# Mutations in a minibinder designed against a HigB family toxin

The target was a HigB family toxin from a type II toxin-antitoxin system of Bacteroidota.

Target sequence: MVIITKGAIHEFVKKYPGAAGPLNDWFKKASQADWKSFASVKSTFNTVDAIGEDRYVFDIGGNNFRLIAMIHFTIRTLYIRAILTHKEYDALSRLKKLTAL

Starting minibinder: MTREELKALLKRAAKEAKRRVRRESGGDPEAYKSLFNKYADSKDPLLAIIFHIAKADNEEYIEDDIESLLEGQFPPDLERDVRNLYRAL

Predicted starting complex, target first:
Amino acid sequence: MVIITKGAIHEFVKKYPGAAGPLNDWFKKASQADWKSFASVKSTFNTVDAIGEDRYVFDIGGNNFRLIAMIHFTIRTLYIRAILTHKEYDALSRLKKLTAL
Amino acid sequence: MTREELKALLKRAAKEAKRRVRRESGGDPEAYKSLFNKYADSKDPLLAIIFHIAKADNEEYIEDDIESLLEGQFPPDLERDVRNLYRAL
């Protein structure tokens, strides 16, 4: 997949250096993948969840972080919309604001 | 169109997209974020690409994203579509 933007990973790692390893592992797998549907994404990352409005949430570093991405399968492009701590993710989920990211 | 000409066109389109959001937001940071997200949510894949690239705070990230697009699976009619988008911005 083409991933936009790597800059989002770089900026998050400045704030949370412990995210570097897990985000780099996620990036490598996602960039090498050729996802045609949500089922394909789930084959690569079995804990991925669809949250509506073309948005998907990935578990990063087990239960530590969440990556919210928008995916356009037709052009094999993934857009990083947010990278959050699990606490930030849970707060936004309770407020039903995840699709606003 | 050559690969280098397409890169230059994509950079110009991203700059124009950013200028458009700045104008429409009137210098309000909250309107700026909201307008970027509105355009980035487009069901038109090219609009979504351009506005996601344009969100980057520095030109190095914009250039890296454009390189990744051109190495990837960008649509066959890209030159025409990017020209039309640029003129519409």

All structures and binding outcomes described here were computed rather than measured.

## Aspartate 65 to serine

Mutating aspartate 65 to serine, in the binder's fourth helix, gave a poorer predicted binder than the starting design. Asp65 had rested against target Ile4 and Thr5 and hydrogen-bonded to Thr5. Serine only grazed them, probably being too short, and binder Leu69 also lost contact with Ile4. The aspartate was retained.

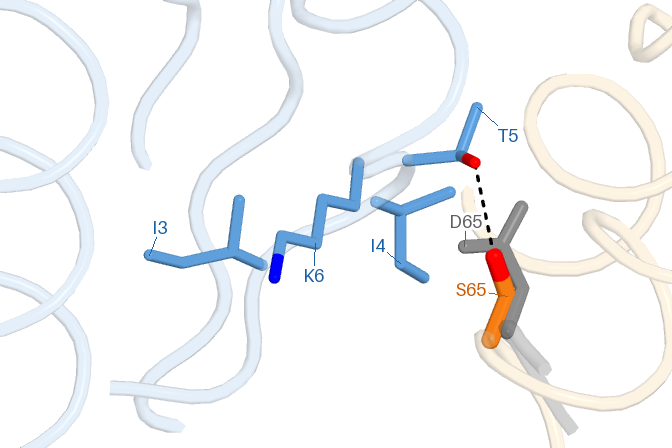
Aspartate 65 to serine near target Ile4 and Thr5, with the old side chain gray, the new one orange and target residues blue. These views use one predicted model apiece and draw its polar contacts as dashes; the text follows the consensus of the predictions, so the two can differ.

## Isoleucine 53 to methionine, lysine 55 to arginine and glutamine 73 to tyrosine

This design scored level with the start and was set aside. In the binder's third helix, Met53 preserved contact with target Ile4, while Arg55, like the lysine, placed a positive charge near target Arg81. In a loop, Gln73 had touched target Arg76, whereas Tyr73 merely brushed target Val2.

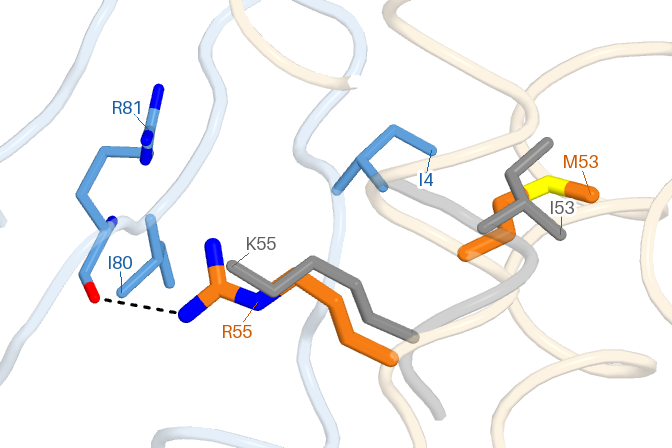
Lysine 55 to arginine and isoleucine 53 to methionine, with target Ile4, Ile80 and Arg81.

## Isoleucine 53 to methionine and lysine 55 to arginine

These mutations alone came out ahead in the prediction and were carried forward. Both residues kept their predecessors' partners, while binder Ala48 gained contact with target Tyr79, and binder Ile49 with target Ile4. Flexible methionine may have let the helix settle closer, although neither mutation was tested singly. Tyr73 had apparently cancelled their benefit in the previous design.

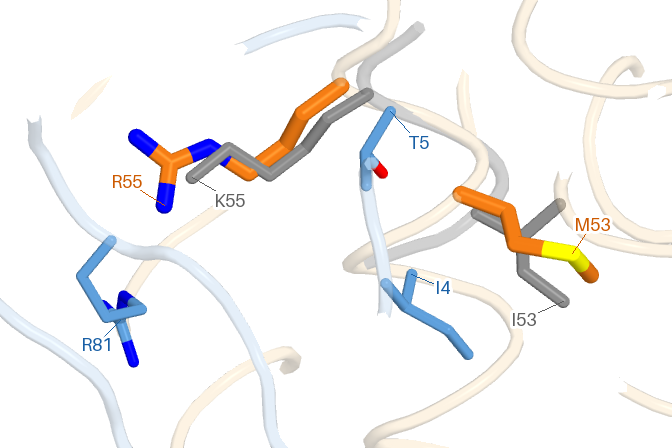
Lysine 55 to arginine and isoleucine 53 to methionine, with target Ile4, Thr5 and Arg81.

## Histidine 52 to asparagine and phenylalanine 74 to aspartate

The pair was predicted to strengthen binding and joined the best design so far. His52 had touched target Met70, Tyr79 and Arg81; the smaller asparagine retained only Tyr79. Loop position 74 had no lasting target contact with either residue, though binder Asp57 now met target Glu11. These contacts did not readily explain the gain.

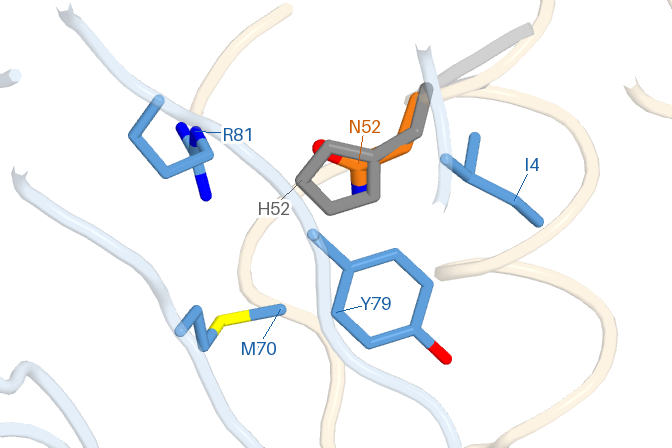
Histidine 52 to asparagine, with target Met70, Tyr79 and Arg81.

## Leucine 35 to isoleucine

This mutation in the second helix left predicted binding essentially unchanged and was not adopted. The two residues are similarly hydrophobic, and neither engaged the target consistently.

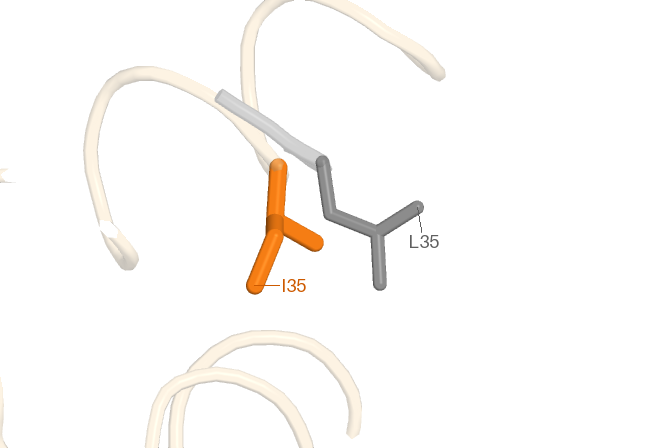
Leucine 35 to isoleucine, with no target residue near enough to draw.

## Methionine 53 to phenylalanine and arginine 55 to phenylalanine

The design scored far below the best design so far and could not be placed reliably on the target. Met53 had lain against target Ile4, and Arg55 had by now formed a hydrogen bond to the backbone of target Arg81. Phenylalanine cannot donate that bond, and its rigid ring may have fitted poorly at either position.

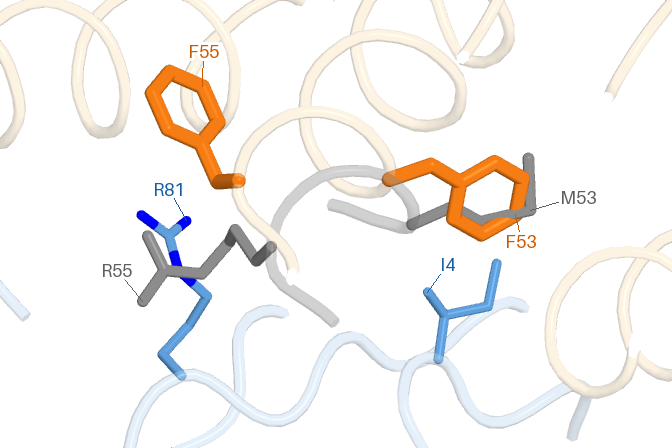
Methionine 53 and arginine 55 to phenylalanine, overlaid on the earlier pose beside target Ile4 and Arg81.

## Methionine 53 to isoleucine, arginine 55 to lysine and leucine 69 to phenylalanine

These mutations were predicted to weaken binding and were dropped. Ile53 still met target Ile4, and Phe69, like leucine, only skimmed target Val2. Lys55 remained near the positive charge of target Arg81 but lacked the backbone hydrogen bond, a plausible cost. Binder Ala48, Asp57 and Asp65 also lost contacts.

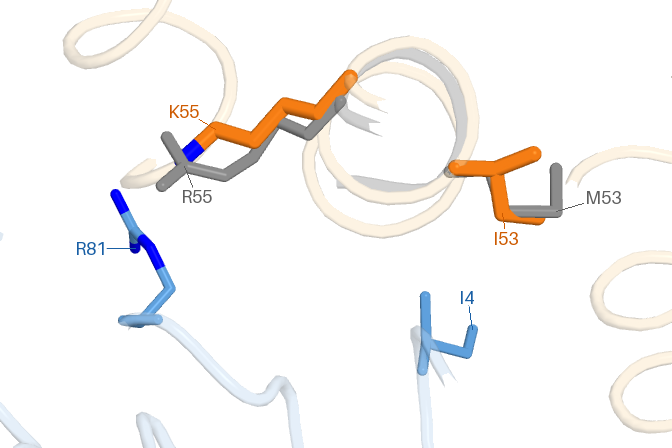
Arginine 55 to lysine and methionine 53 to isoleucine, with target Ile4 and Arg81.

## Alanine 40 to lysine and serine 42 to alanine

This pair fell far behind in the prediction, leaving the binding arrangement uncertain. Ala40, in the second helix, had lightly touched target Met70 and Arg81, and the loop residue Ser42 had grazed target His72. A long, positive lysine may have crowded or repelled Arg81.

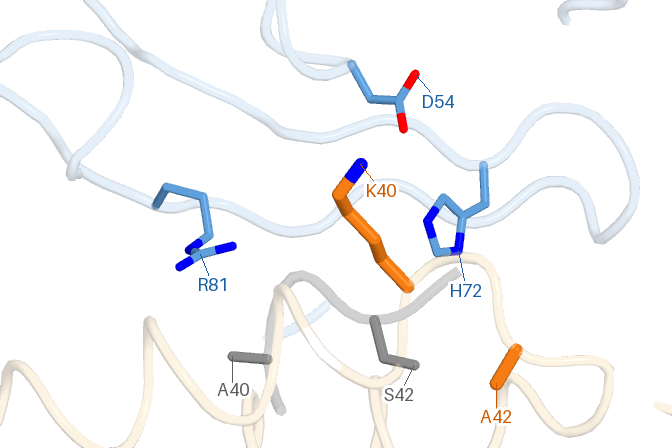
Alanine 40 to lysine and serine 42 to alanine, overlaid on the earlier pose beside target Asp54, His72 and Arg81.

## Phenylalanine 36 to leucine

Leucine in this second-helix position gave a better predicted binder and was kept. Neither residue contacted the target persistently, but binder Asn37 gained a backbone hydrogen bond with target Arg81. Binder Arg55 also settled against Arg81 and bonded to the backbone of target Ile80. The smaller side chain presumably acted indirectly, by adjusting the binder's helices.

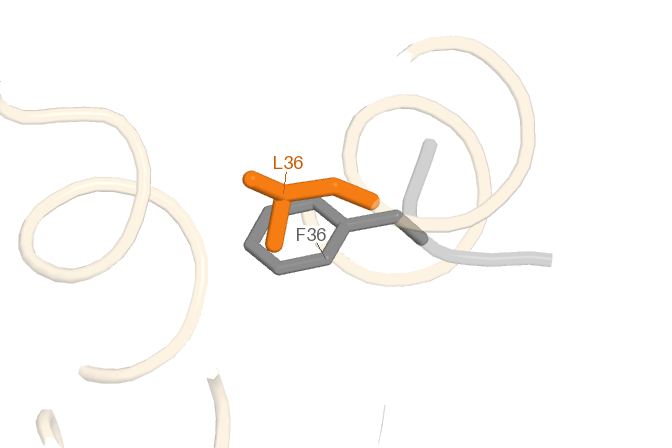
Phenylalanine 36 to leucine, with no target residue within drawing distance.

## Alanine 40 to valine and aspartate 57 to alanine

The result was a much poorer predicted binder. Val40 pressed more fully against target Arg81, while the newly gained hydrogen bonds of binder Asn37 and Arg55 disappeared, suggesting crowding. In a loop, Ala57 kept contact with target Glu11 and removed a like-charge pairing, but any benefit was outweighed.

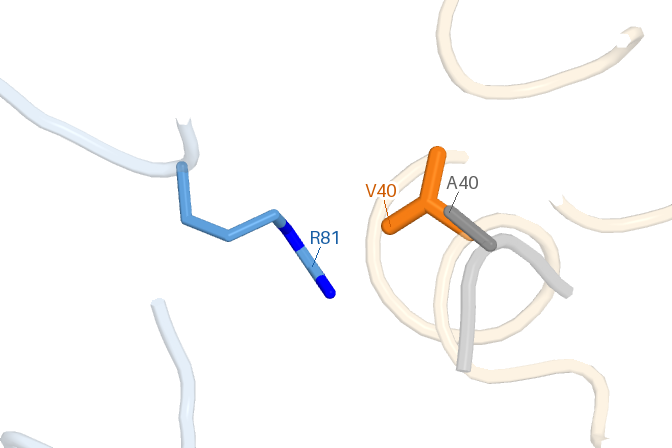
Alanine 40 to valine, beside target Arg81.

## Alanine 40 to glutamine and lysine 43 to serine

Together these were predicted to weaken binding greatly, and no dependable placement emerged. Glutamine added bulk where alanine had brushed target Met70 and Arg81, and serine could not replace the salt bridge from the loop residue Lys43 to target Asp54. Either could have been responsible.

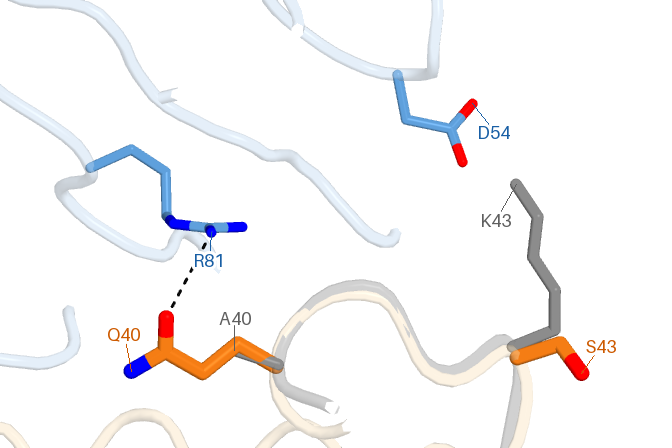
Alanine 40 to glutamine and lysine 43 to serine, with target Asp54 and Arg81.

## Aspartate 41 to proline, serine 42 to glutamine and aspartate 65 to threonine

This design scored far below the best design so far, and the binder shifted on the target. Proline, uncharged and disruptive to helices, removed Asp41's salt bridges to target Arg55 and Arg81. Gln42 lost the light contact with target His72. Asp65 had hydrogen-bonded to target Thr5 and the Lys6 backbone, whereas Thr65 lay against target Ile75. Losing both anchoring aspartates probably allowed the shift.

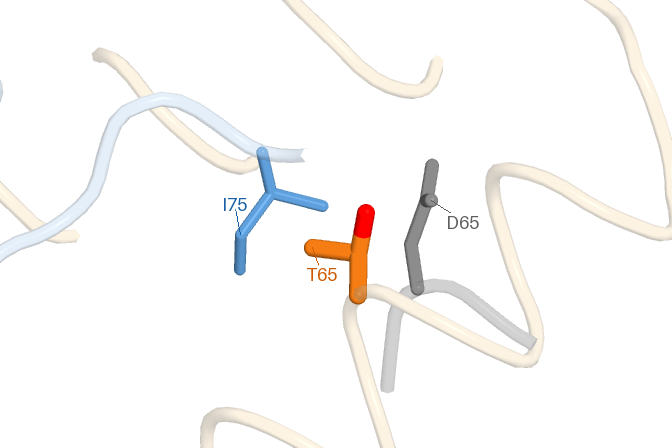
Aspartate 65 to threonine near target Ile75, with the old binder overlaid on the new pose.

## Asparagine 52 to glycine

This single mutation came out far behind in the prediction, with no trustworthy binding arrangement. Asn52 had rested on target Tyr79. Glycine offers no side chain for that contact and may also have destabilized the third helix.

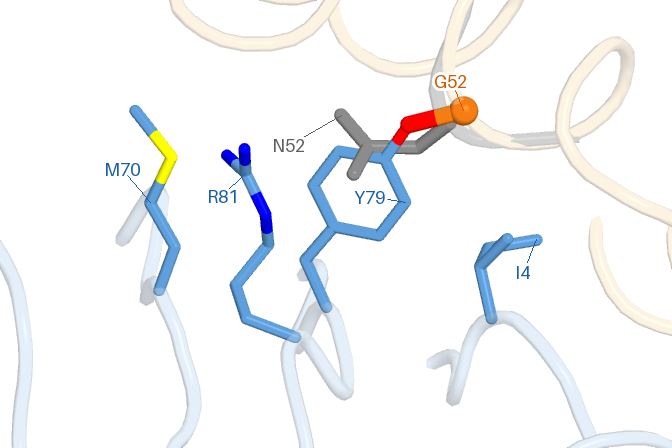
Asparagine 52 to glycine, with target Ile4, Met70, Tyr79 and Arg81.

## Isoleucine 49 to valine, arginine 55 to leucine and serine 68 to alanine

These mutations produced a far poorer predicted binder. The shorter Val49 kept target Tyr79 but lost target Ile75. Leu55 gave up the hydrogen bonds to the target's Ile80 and Arg81 backbone, and Ala68 exchanged a hydrogen bond to target Lys6 for contact with target Val2. New hydrogen bonds elsewhere evidently did not compensate.

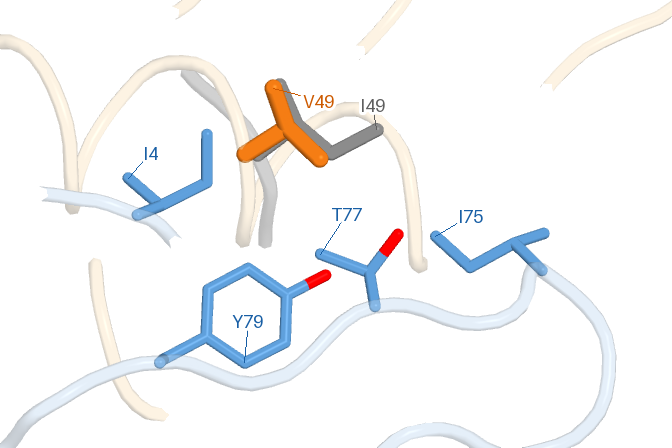
Isoleucine 49 to valine, with target Ile4, Ile75, Thr77 and Tyr79.

## Leucine 47 to valine

Valine scored about the same as leucine and was not retained. Neither made sustained target contact from this third-helix position. Binder Gln73 gained a hydrogen bond to the backbone of target Ile75, while binder Asn37 lost its bond with target Arg81.

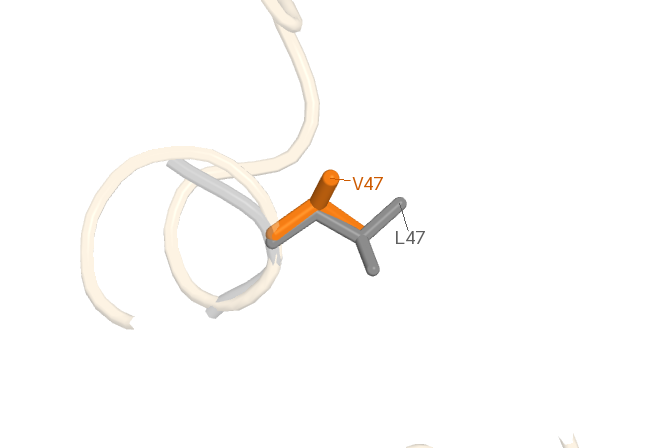
Leucine 47 to valine, too far from the target for any of its residues to be drawn.

## Leucine 46 to isoleucine, leucine 47 to valine and glutamine 73 to tyrosine

The combination scored above the best design so far and replaced it. Positions 46 and 47 remained without lasting target contact. Gln73 had also lacked any by this stage, but Tyr73 lay against target Ile75, a hydrophobic partner suited to its ring. Since Val47 alone was neutral, Tyr73 or Ile46 probably contributed. Tyrosine had not helped earlier, when it only brushed target Val2, so its value may depend on context.

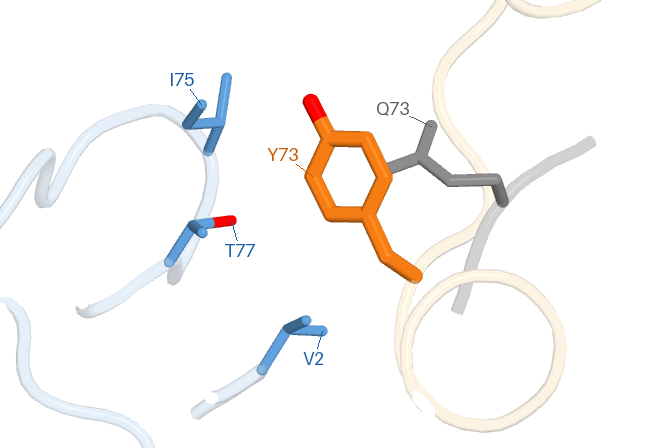
Glutamine 73 to tyrosine, with target Val2, Ile75 and Thr77.

## Arginine 55 to methionine and alanine 56 to lysine

These mutations were predicted to weaken binding sharply. Met55 only grazed target Arg81 and could not reproduce arginine's backbone hydrogen bonds. Lys56 reached target Thr5 and Ala8, where alanine had just skimmed Thr5. Its bulk may have displaced the fourth helix, since binder Tyr61 and Asp65 lost their hydrogen bonds to target Glu11 and Thr5, respectively.

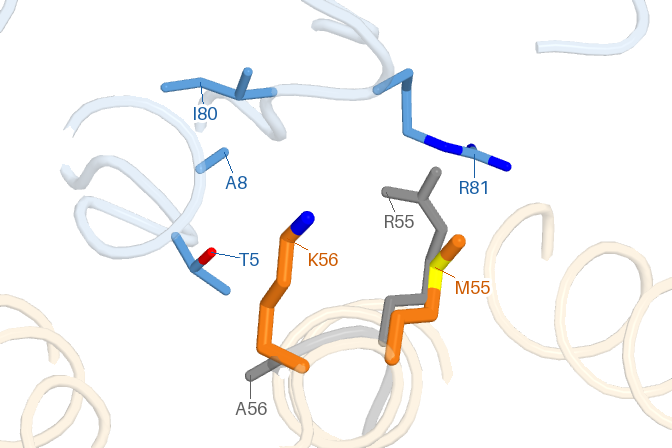
Arginine 55 to methionine and alanine 56 to lysine, with target Thr5, Ala8, Ile80 and Arg81.

## Asparagine 37 to alanine, arginine 55 to tyrosine and tyrosine 61 to aspartate

This design came out far behind in the prediction. Ala37 lost asparagine's hydrogen bond to the backbone of target Ala100, and Tyr55 touched target Thr5 and Arg81 only lightly. Tyr61 had covered target Gly7, His10 and Glu11, hydrogen-bonding to Glu11. Asp61 kept Gly7 and bonded to His10, apparently too little to offset the combined losses.

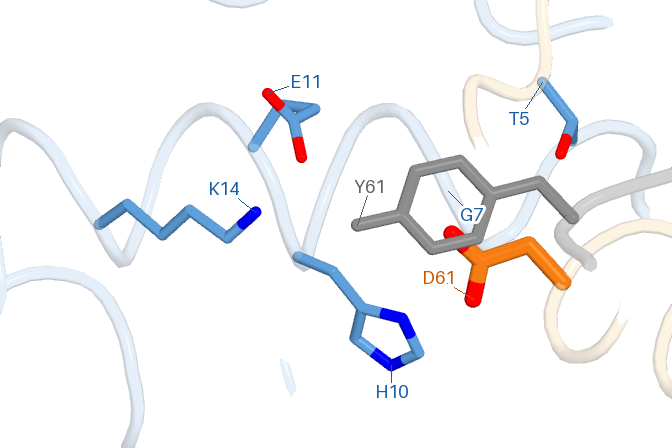
Tyrosine 61 to aspartate, with target Gly7, His10 and Glu11.

## Tyrosine 61 to aspartate and leucine 69 to phenylalanine

The pair scored far below the best design so far. Phe69 made fuller contact with target Val2 than leucine had, but Asp61 retained only target Gly7. Replacing a broad ring with a short acid near target Glu11 was the likelier cause, although it was never tested alone.

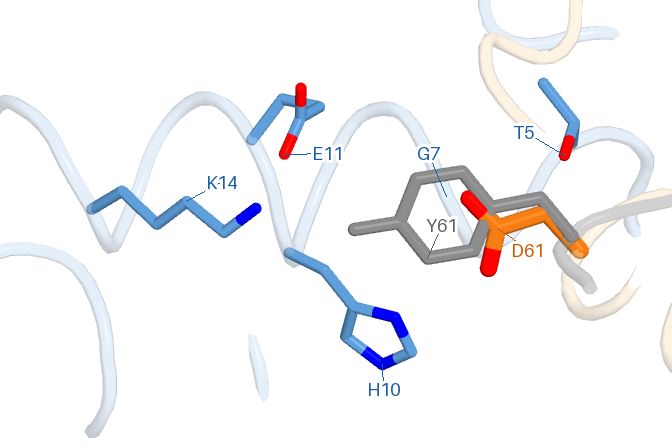
Tyrosine 61 to aspartate, with target Thr5, Gly7, His10, Glu11 and Lys14.

## The final design and the target's preferences

The best design overall carried Leu36, Ile46, Val47, Asn52, Met53, Arg55, Tyr73 and Asp74. It was a far better predicted binder than the start, with a confidently modelled interface.

Final sequence: MTREELKALLKRAAKEAKRRVRRESGGDPEAYKSLLNKYADSKDPIVAIIFNMARADNEEYIEDDIESLLEGYDPPDLERDVRNLYRAL

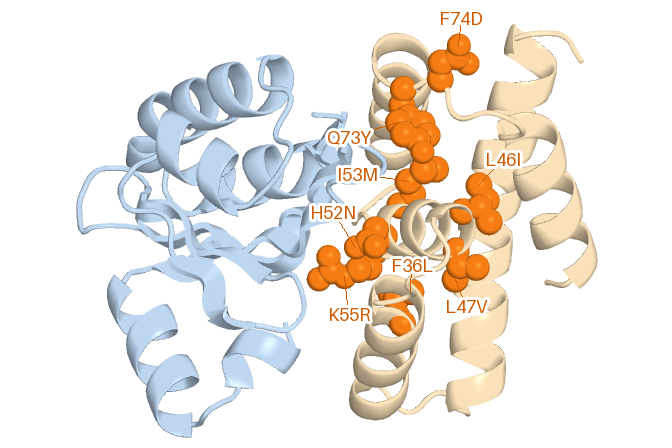
The final complex, with the target pale blue, the binder pale orange and side chains differing from the start as orange spheres.

The predictions favored hydrophobic side chains against the target's Ile4, Ile75 and Tyr79, supplied by binder Pro45, Ile49, Met53 and Tyr73, with Asn52 also resting on Tyr79. Around these, they favored an acid at binder position 41 to pair with target Arg55 and Arg81, aspartate at 65 to bond with target Thr5 and Lys6, and tyrosine at 61 against the target helix bearing Gly7, His10 and Glu11. Arginine suited binder position 55 despite the nearby positive charge, probably because it bonded to the target's Ile80 and Arg81 backbone. Leucine was preferred to phenylalanine at binder position 36, without direct contact.

In the binder, the predictions argued against glycine at 52 and serine at 65. They also disfavored enlarging Ala40, replacing Arg55 and placing aspartate at 61, although these mutations were always accompanied by others.